Designing a minibinder against a DUF192 domain-containing protein

The binder covers two parts of this Rhodospirillales protein: its N-terminal stretch, where a short strand leads into a segment rich in leucine and alanine, and a patch of loops around a tryptophan farther along the chain.

Target sequence: MTIRLSRRRLLSAAAALAVGGAAARARAQDITKAQPVLPREKLVIVTHDGKRHDFMVEMADTPAQQEVGLMWRTSVPADGGMLFDWGMARRSQMWMRNTLVPLDMVFIAQDGTIAAIAEDTVPRSLAIIDSGKPVRATLELQGGITRKLDIRVGDKVECKLFGNLG

The starting binder has 90 residues, with four helices and a short strand that pairs with the target's: SEKDLIIAEVRKRFDAFEAAMKREFPEDDVEAFRAWRRLAERLLERRAAESGDDDIVLTEEDIRELRRFYVDEFPHATPELFASMMAVFQ

This is the structural model for those sequences.
Amino acid sequence: MTIRLSRRRLLSAAAALAVGGAAARARAQDITKAQPVLPREKLVIVTHDGKRHDFMVEMADTPAQQEVGLMWRTSVPADGGMLFDWGMARRSQMWMRNTLVPLDMVFIAQDGTIAAIAEDTVPRSLAIIDSGKPVRATLELQGGITRKLDIRVGDKVECKLFGNLG
Amino acid sequence: SEKDLIIAEVRKRFDAFEAAMKREFPEDDVEAFRAWRRLAERLLERRAAESGDDDIVLTEEDIRELRRFYVDEFPHATPELFASMMAVFQ
Repeated sequence: MTIRLSRRRLLSAAAALAVGGAAARARAQDITKAQPVLPREKLVIVTHDGKRHDFMVEMADTPAQQEVGLMWRTSVPADGGMLFDWGMARRSQMWMRNTLVPLDMVFIAQDGTIAAIAEDTVPRSLAIIDSGKPVRATLELQGGITRKLDIRVGDKVECKLFGNLG
Repeated sequence: SEKDLIIAEVRKRFDAFEAAMKREFPEDDVEAFRAWRRLAERLLERRAAESGDDDIVLTEEDIRELRRFYVDEFPHATPELFASMMAVFQ
């Protein structure tokens, strides 16, 4: 992928000074090993055909927990995963740094609707995976599970975070 | 030249980004940004010199080099800050 710089495009685009969005500097986190299992919460994905898929996901609520994420984990259970709570709707940028297994990244809008899915992410890749639009949370699942369960953009996520757990 | 004006505009954006970082980040992070910025400006000048086009095009390899430098040199590399830095070109 390339970046083309033109005078016209640069003058017409708002400069992104999102330093404030990344300004909270976490304490130095040990990124050489997996973090302990984080507290789990129930999460349900309701697909377009009305099927309900139950998960128990680890909650990554702090910047330190979010920095490590699923780094160094040797597996992710088919009914497990990690929910990254951004605290407010914002563009989500993710990577696979120090991540040994493929993941499905599910980007979830403020209303609990799946806004985007990145399937079968490449282990150890430093490429930025961007949600493309503001999202409240990112859910990382076992790689391939969204295809196996036919989970699509537009499907609904029900959990405590969205206040919609039935 | 048009390319000189493009580079000048990018430098203004880097100045603003650096000023914002000075307000919010420790000096080590600001120094890492300055070094990354020098690499970015060097790549822009290289690509400007190679083309008869009025635009400057950063190649896939240039972008990989910028990303590798960021991951290797920043004290707490995050995908969010890198994306913000790359937005300067857009």

All structures and outcomes here are computed, and none has been confirmed by experiment. Each design edits the parent, meaning the best binder so far, and is compared with it.

Tyr70, in the binder's third helix, rests against the target's Trp95. Would Tyr70→Phe hurt the binder's grip?

Result: No, predicted binding holds steady, and the parent stays. Phenylalanine keeps the contact with Trp95, which suggests that the tyrosine hydroxyl adds little.

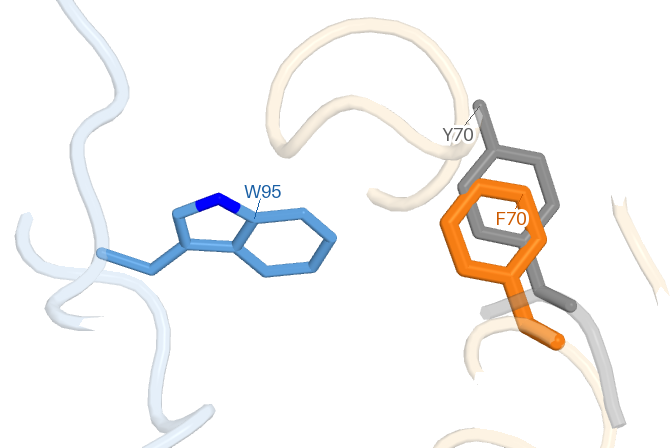
Tyr70→Phe beside the target's Trp95, with the old side chain in gray, the new one in orange and target residues in blue. Here and below, any dashes link polar atoms that lie close in one sampled model; the text follows the consensus of the predictions, so the two can differ.

The binder's Asp55, in the loop before its strand, touches the target's Arg4, Leu5 and Ser6 and forms a salt bridge with Arg4. Which direction does binding move with Asp55→Tyr?

Result: Downward in the prediction, so the edit is dropped. Tyrosine still reaches Arg4 and Ser6, but the salt bridge is gone, as is the one from the binder's nearby Asp53. An uncharged ring is probably a poor substitute for an acid beside this arginine.

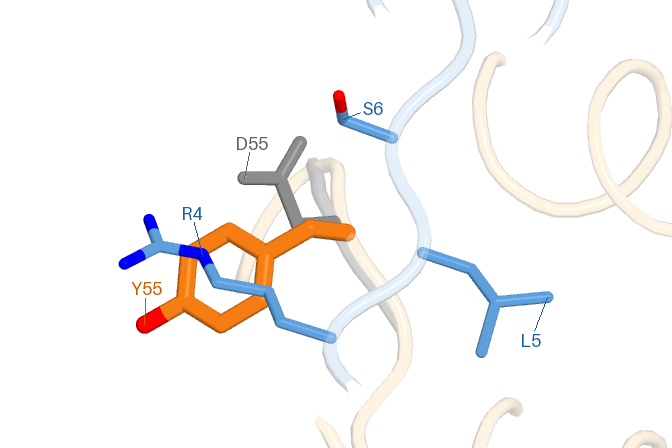
Asp55→Tyr with the target's Arg4, Leu5 and Ser6.

The binder's loop residue Ala77 touches the target's Trp95. In the fourth helix, Pro79 lies against target residues Gln93, Met94 and Trp95, and Met86 grazes Ile3. Do Ala77→Tyr, Pro79→Leu and Met86→Asp together damage the interface?

Result: Yes, predicted binding suffers badly, and the parent stays. The variant cannot be placed reliably on the target, so its contacts are unknown. Added bulk near Trp95 or a charge near Ile3 could be responsible, but the edits cannot be separated.

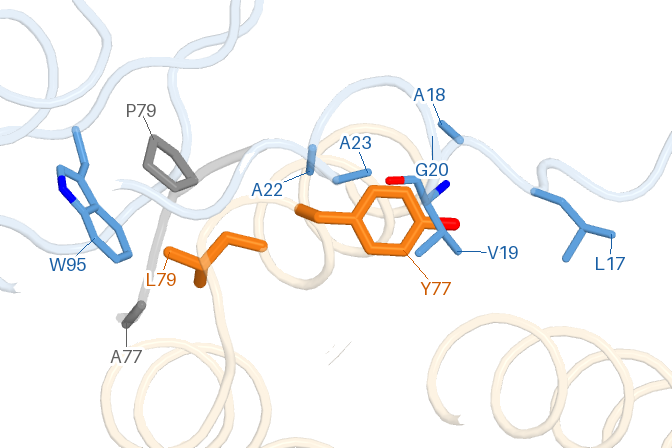
Pro79→Leu and Ala77→Tyr laid onto the parent's pose, with target residues including Leu17, Val19 and Trp95.

Phe82, in the binder's fourth helix, leans on the target's Ile128. How does Phe82→Ala look for binding?

Result: Promising: predicted binding improves, and this design becomes the parent. Alanine only brushes Trp95 and Ile128, while the binder's Ala83 now meets Ile128 and its Ala77 eases away from Trp95. Removing the large ring may let the helix settle more comfortably against the target.

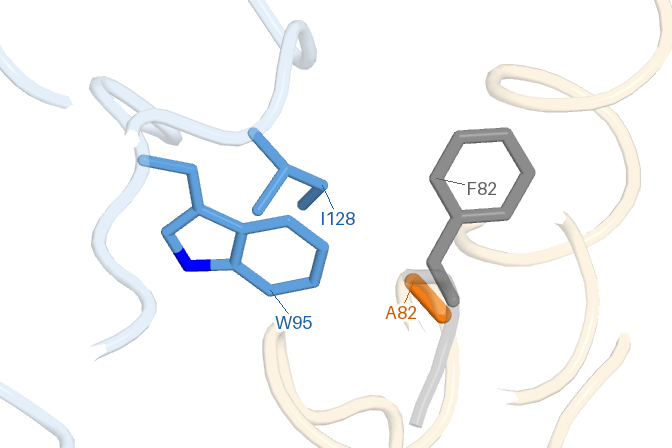
Phe82→Ala with the target's Trp95 and Ile128.

Val10, in the binder's first helix, skims the target's Leu5 and Leu10. Its loop residue Phe25 contacts the target's Val19 and Arg25, and Pro79 still meets Gln93, Met94 and Trp95. Would Val10→Tyr, Phe25→Tyr and Pro79→Arg weaken the grip?

Result: Yes, the predicted grip is much weaker, and all three are dropped. Tyr10 presses on both leucines, Tyr25 touches Val19 and Ala24, and Arg79 adds a salt bridge to the target's Glu67 and hydrogen bonds to the backbone of Gln66 and Gln93. However, the binder's Arg13 loses its hydrogen bond to Leu10, and its Leu44 leaves Leu5. New contacts may not repay the disturbance of old ones, though no single edit can be blamed.

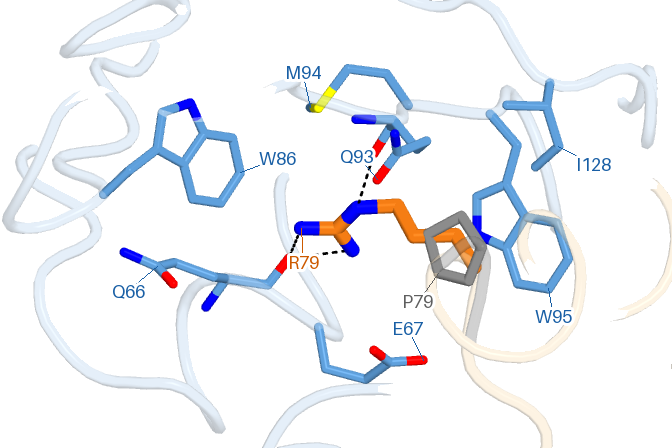
Pro79→Arg with target residues including Gln66, Glu67, Gln93, Met94 and Trp95.

The binder's Met86 makes only glancing contact with the target's Ile3. Which way does binding move with Met86→Leu alone?

Result: Predicted binding falls, and methionine stays. Leucine finds no lasting target contact, and the binder's Ala20 loses the target's Val19. The flexible, unbranched methionine may fit this space better, although its faint contact explains little.

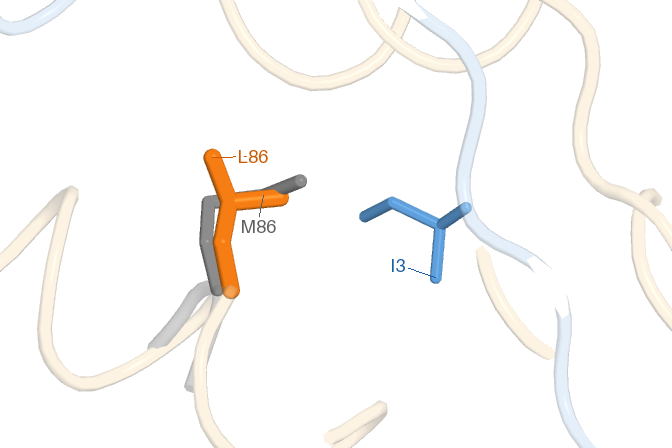
Met86→Leu near the target's Ile3.

Glu60, in the binder's third helix, touches the target's Met1 and hydrogen-bonds to its backbone. The binder's Ala77 lies just within reach of target residues Glu67, Trp95 and Arg97, and Ser84, in the fourth helix, hydrogen-bonds to the backbone of the target's Ala18. Is the interface damaged by Glu60→Met, Ala77→Glu and Ser84→Glu?

Result: Yes, severely in the prediction, so the parent stays. No dependable bound arrangement emerges, leaving no contacts to show which edit is at fault.

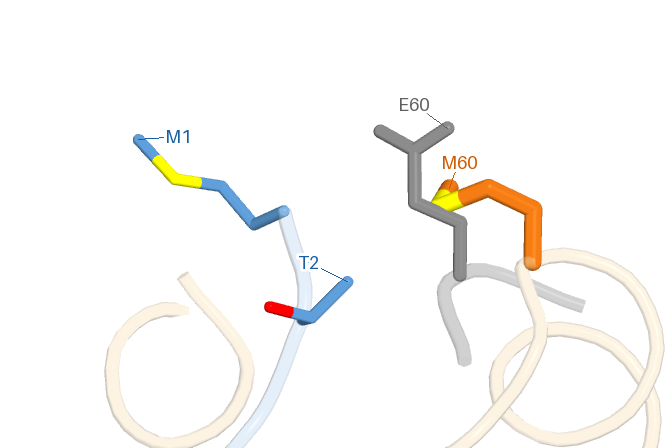
Glu60→Met laid onto the parent's pose, with the target's Met1 and Thr2.

Ile6, in the binder's first helix, nestles among the target's Leu5, Ser6, Arg7 and Leu10. How does Ile6→Asp look?

Result: Very poor; predicted binding deteriorates sharply, and isoleucine stays. Aspartate merely grazes Arg7, the binder shifts on the target, and its Glu2 loses a salt bridge with Arg7. Even with an arginine nearby, a charge between two leucines probably cannot replace hydrophobic packing.

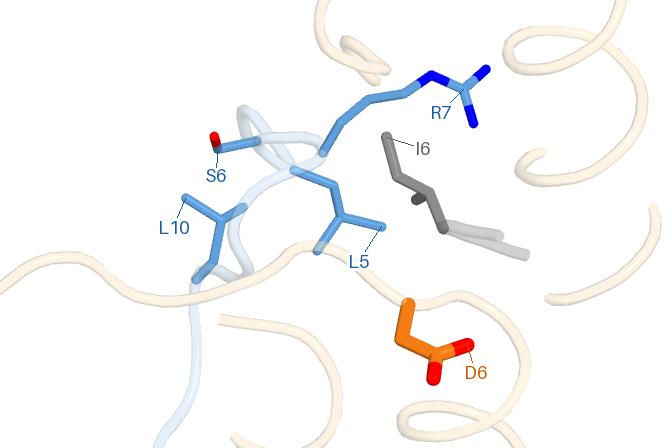
Ile6→Asp with the target's Leu5, Ser6, Arg7 and Leu10.

The binder's Phe25 sits against the target's Val19 and Arg25. Would Phe25→Leu loosen the binder's hold?

Result: No, binding is expected to stay about level, and the parent is kept. Leucine retains Val19 and trades Arg25 for Ala24, so a nonaromatic hydrophobic side chain seems sufficient.

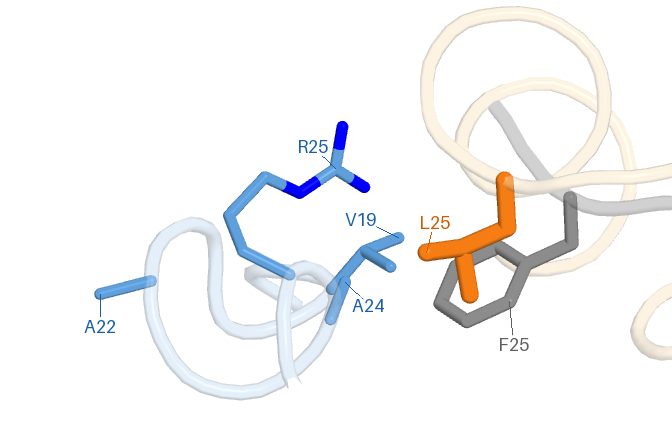
Phe25→Leu with the target's Val19, Ala22, Ala24 and Arg25.

Arg13, in the binder's first helix, touches the target's Leu10 and hydrogen-bonds to its backbone. In the third helix, Ile63 contacts the target's Thr2 and Ile3, and Arg68 brushes Leu126. Where does binding go with Arg13→Ala, Ile63→Asp and Arg68→Tyr?

Result: Down, by prediction, and none is kept. Ala13 loses hold of the target, Asp63 retains only Ile3, and Tyr68 settles against Leu126. The binder's Phe17 and Ala20 also leave the target's Val19. These losses plausibly outweigh the gain at Leu126, but each edit's share is unknown.

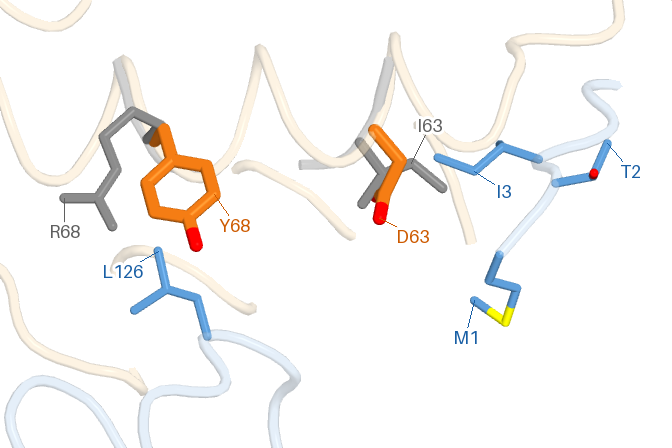
Ile63→Asp and Arg68→Tyr with the target's Met1, Thr2, Ile3 and Leu126.

The binder's Ala77 still only skims the target's Glu67, Trp95 and Arg97. Does Ala77→Ile damage the interface?

Result: No, it is predicted to benefit binding, and this design is the new parent. Isoleucine rests against Trp95, while the binder's Tyr70 gives up that contact. In the same loop, Pro75 gains a backbone hydrogen bond to the target's Arg97, and His76 reaches Gln29 and Glu67. A medium-sized hydrophobic residue may help seat the whole loop.

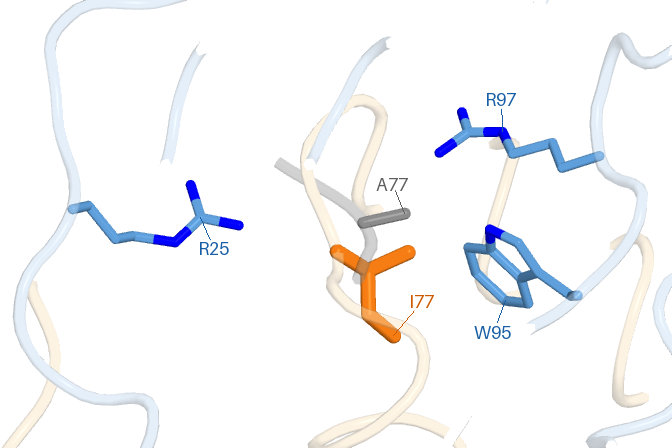
Ala77→Ile with the target's Arg25, Trp95 and Arg97.

Asp29, in the binder's second helix, forms a salt bridge with the target's Arg25. How does Asp29→Glu look for binding?

Result: Unremarkable, with predicted binding about unchanged, so the parent stays. The longer glutamate makes no consistent target contact, suggesting that this salt bridge contributes little.

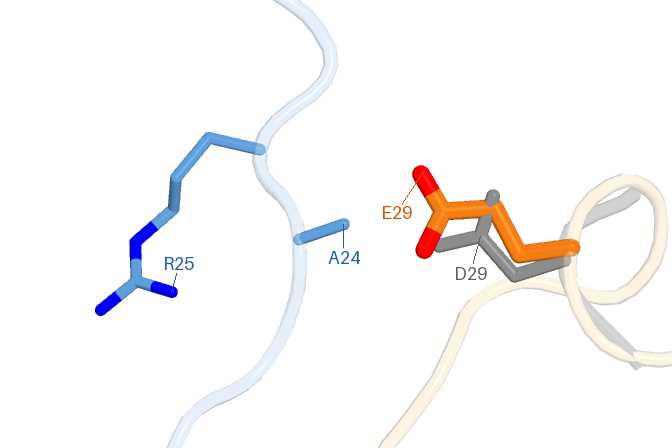
Asp29→Glu with the target's Ala24 and Arg25.

Arg67, in the binder's third helix, lies along the target's Leu126 and Ala127. In the following loop, Pro75 has its backbone bond to the target's Arg97, while His76 touches Ala28 and Gln29 and hydrogen-bonds to Glu67. Would Arg67→Glu, Pro75→Ala and His76→Tyr hurt the grip?

Result: Yes, predicted binding weakens greatly, and the edits are discarded. The binder's new glutamate keeps only Leu126, Ala75 loses contact, and Tyr76 just brushes the target's Arg25 and Arg27. Losing the loop's hydrogen bonds is a plausible cause, though the charge reversal may also matter.

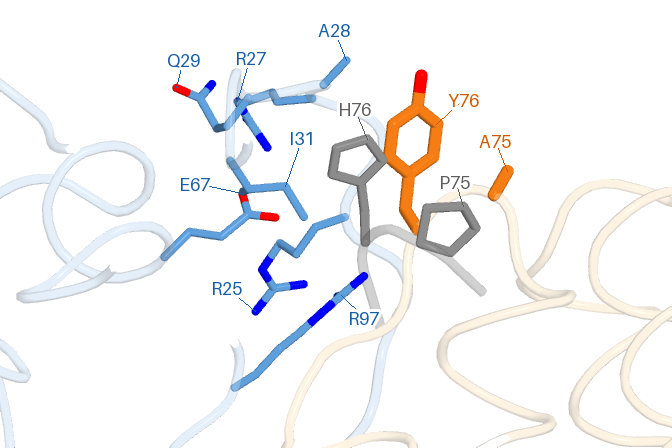
His76→Tyr and Pro75→Ala with target residues including Ala28, Gln29, Glu67 and Arg97.

The binder's Ile77 rests on the target's Trp95. In the fourth helix, Glu80 forms a salt bridge with the target's Arg90 and touches Gln93, and Phe89 covers Ile3 and Leu5. Which direction does binding take with Ile77→Val, Glu80→Leu and Phe89→Leu?

Result: Downward in the model, so the parent stays. Val77 keeps Trp95, Leu80 touches Ala22 and Gln93 but cannot form the salt bridge, and Leu89 retains only Leu5. The lost charge pair and the thinner cover over Ile3 are both possible reasons.

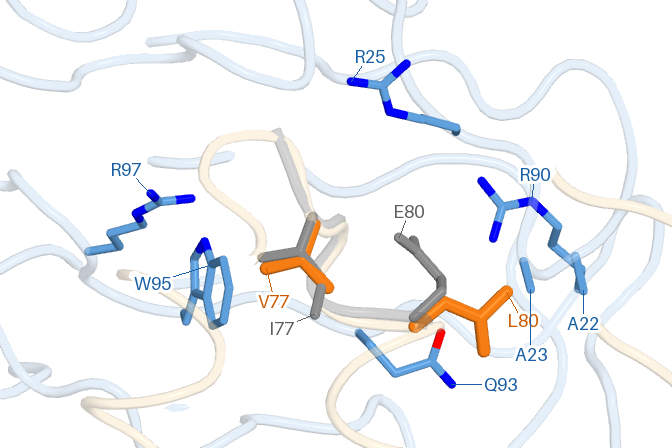
Glu80→Leu and Ile77→Val with target residues including Ala22, Arg90, Gln93 and Trp95.

The binder's Asp29 still pairs with the target's Arg25. Arg64, in the third helix, has no regular target contact, and the loop residue Phe74 grazes the target's Arg97. Do Asp29→Glu, Arg64→Glu and Phe74→Trp damage the interface?

Result: No, predicted binding benefits, and all three pass into the new parent. Glu29 and Trp74 lightly touch the target's Arg25, and Glu64 brushes Leu126. The binder's Val71 gains a backbone hydrogen bond to Arg97, while Ile77 leaves Trp95. Since Asp29→Glu alone made little difference, the gain probably involves the other edits, but these faint contacts do not explain it well.

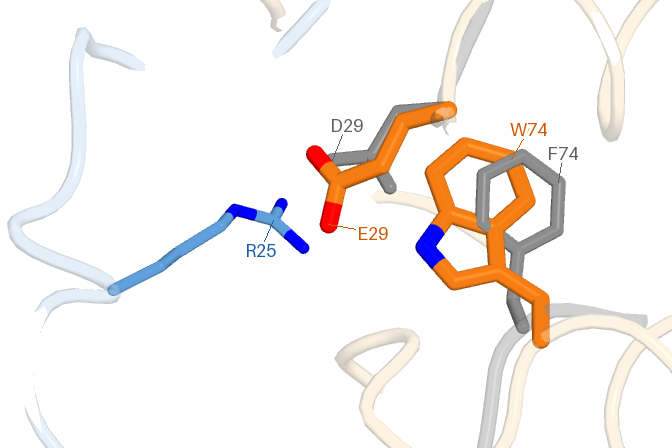
Asp29→Glu and Phe74→Trp with the target's Arg25.

The binder's Ile63 fits against the target's Thr2 and Ile3. How does Ile63→Trp look?

Result: Very poor, with a large predicted loss, so isoleucine stays. Tryptophan keeps only Ile3, the binder's Val57 loses the target's Thr2, and its Leu44 loses Leu5. The bulky ring probably crowds the packing around the paired strands.

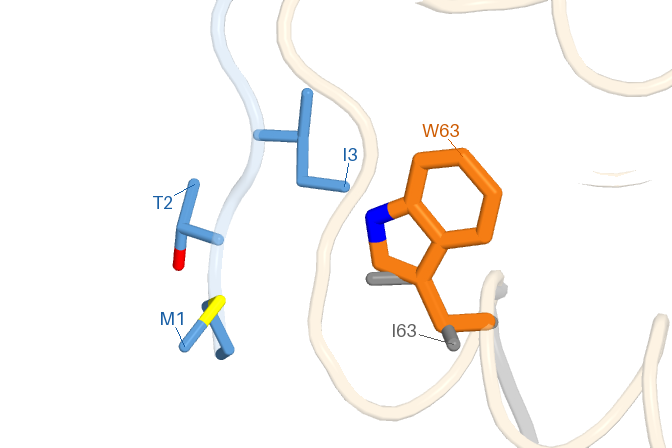
Ile63→Trp with the target's Met1, Thr2 and Ile3.

The binder's Ser84 hydrogen-bonds to the backbone of the target's Ala18. Would Ser84→Gly hurt the grip?

Result: No, modelled binding holds steady, and the parent is retained. Glycine has only slight contact with Ala18, so the hydrogen bond appears dispensable.

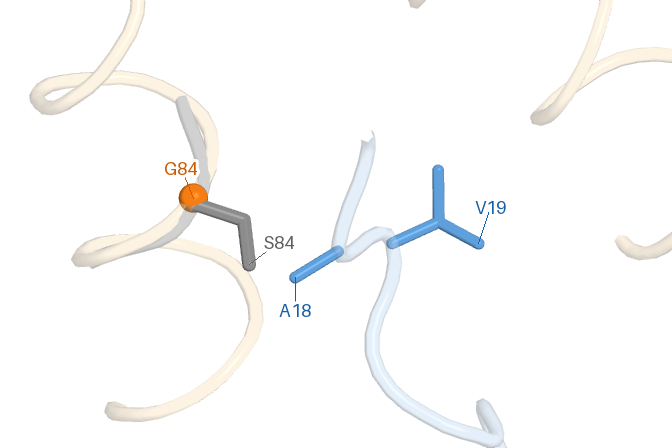
Ser84→Gly with the target's Ala18 and Val19.

Phe17, in the binder's first helix, lies against the target's Leu17 and Val19. Which way does binding move with Phe17→Leu?

Result: Nowhere; the prediction stays about flat, and phenylalanine remains. The smaller side chain lets go of the target's Leu17 but keeps Val19, which seems to be enough.

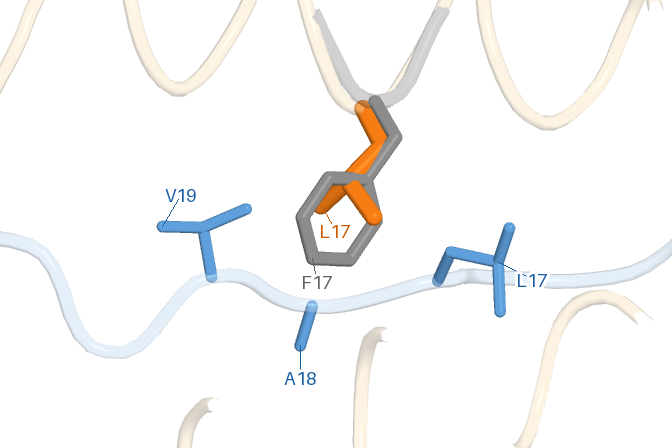
Phe17→Leu with the target's Leu17, Ala18 and Val19.

The best design overall carries Asp29→Glu, Arg64→Glu, Phe74→Trp, Ala77→Ile and Phe82→Ala. It is predicted to bind far better than the starting binder, with a confidently modelled interface.

Final sequence: SEKDLIIAEVRKRFDAFEAAMKREFPEDEVEAFRAWRRLAERLLERRAAESGDDDIVLTEEDIEELRRFYVDEWPHITPELAASMMAVFQ

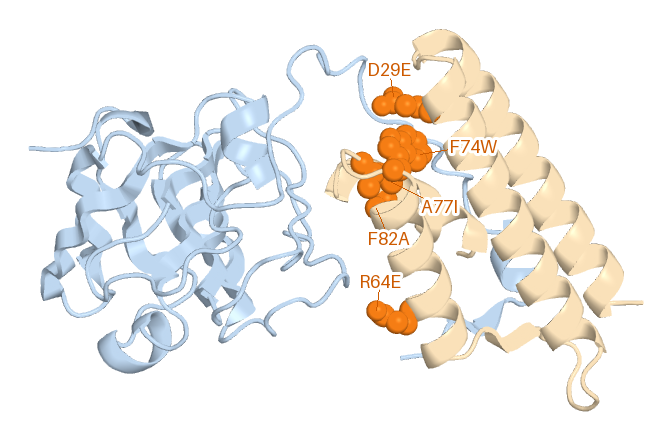
The whole final complex, with the target in pale blue, the binder in pale orange and the side chains that differ from the start as orange spheres.

At the target's N-terminus, the predictions favor preserving the binder's strand, where Ile56 and Leu58 hydrogen-bond to the backbone of the target's Leu5 and Ile3. Around it, they favor a hydrophobic residue at binder position 6, a compact one at 63, methionine over leucine at 86, and an acid at 55 facing the target's Arg4. A charge at 6, a bulky ring at 63 and the loss of that acid are the changes to avoid.

Near the target's Trp95, Arg97 and Ile128, the predictions favor a small side chain at binder position 82, isoleucine over alanine at 77, and a loop whose backbone can bond to Arg97. Glu29, Glu64 and Trp74 are favored as a set. The binder's Arg13, Glu60, Arg67, Pro75, His76, Pro79, Glu80 and Phe89 all contact the target and are sensible to keep, although they were changed only in groups. There is more freedom at binder positions 17 and 25, where leucine serves about as well as phenylalanine against the target's Val19, and at 70 and 84, where the hydroxyl groups appear optional.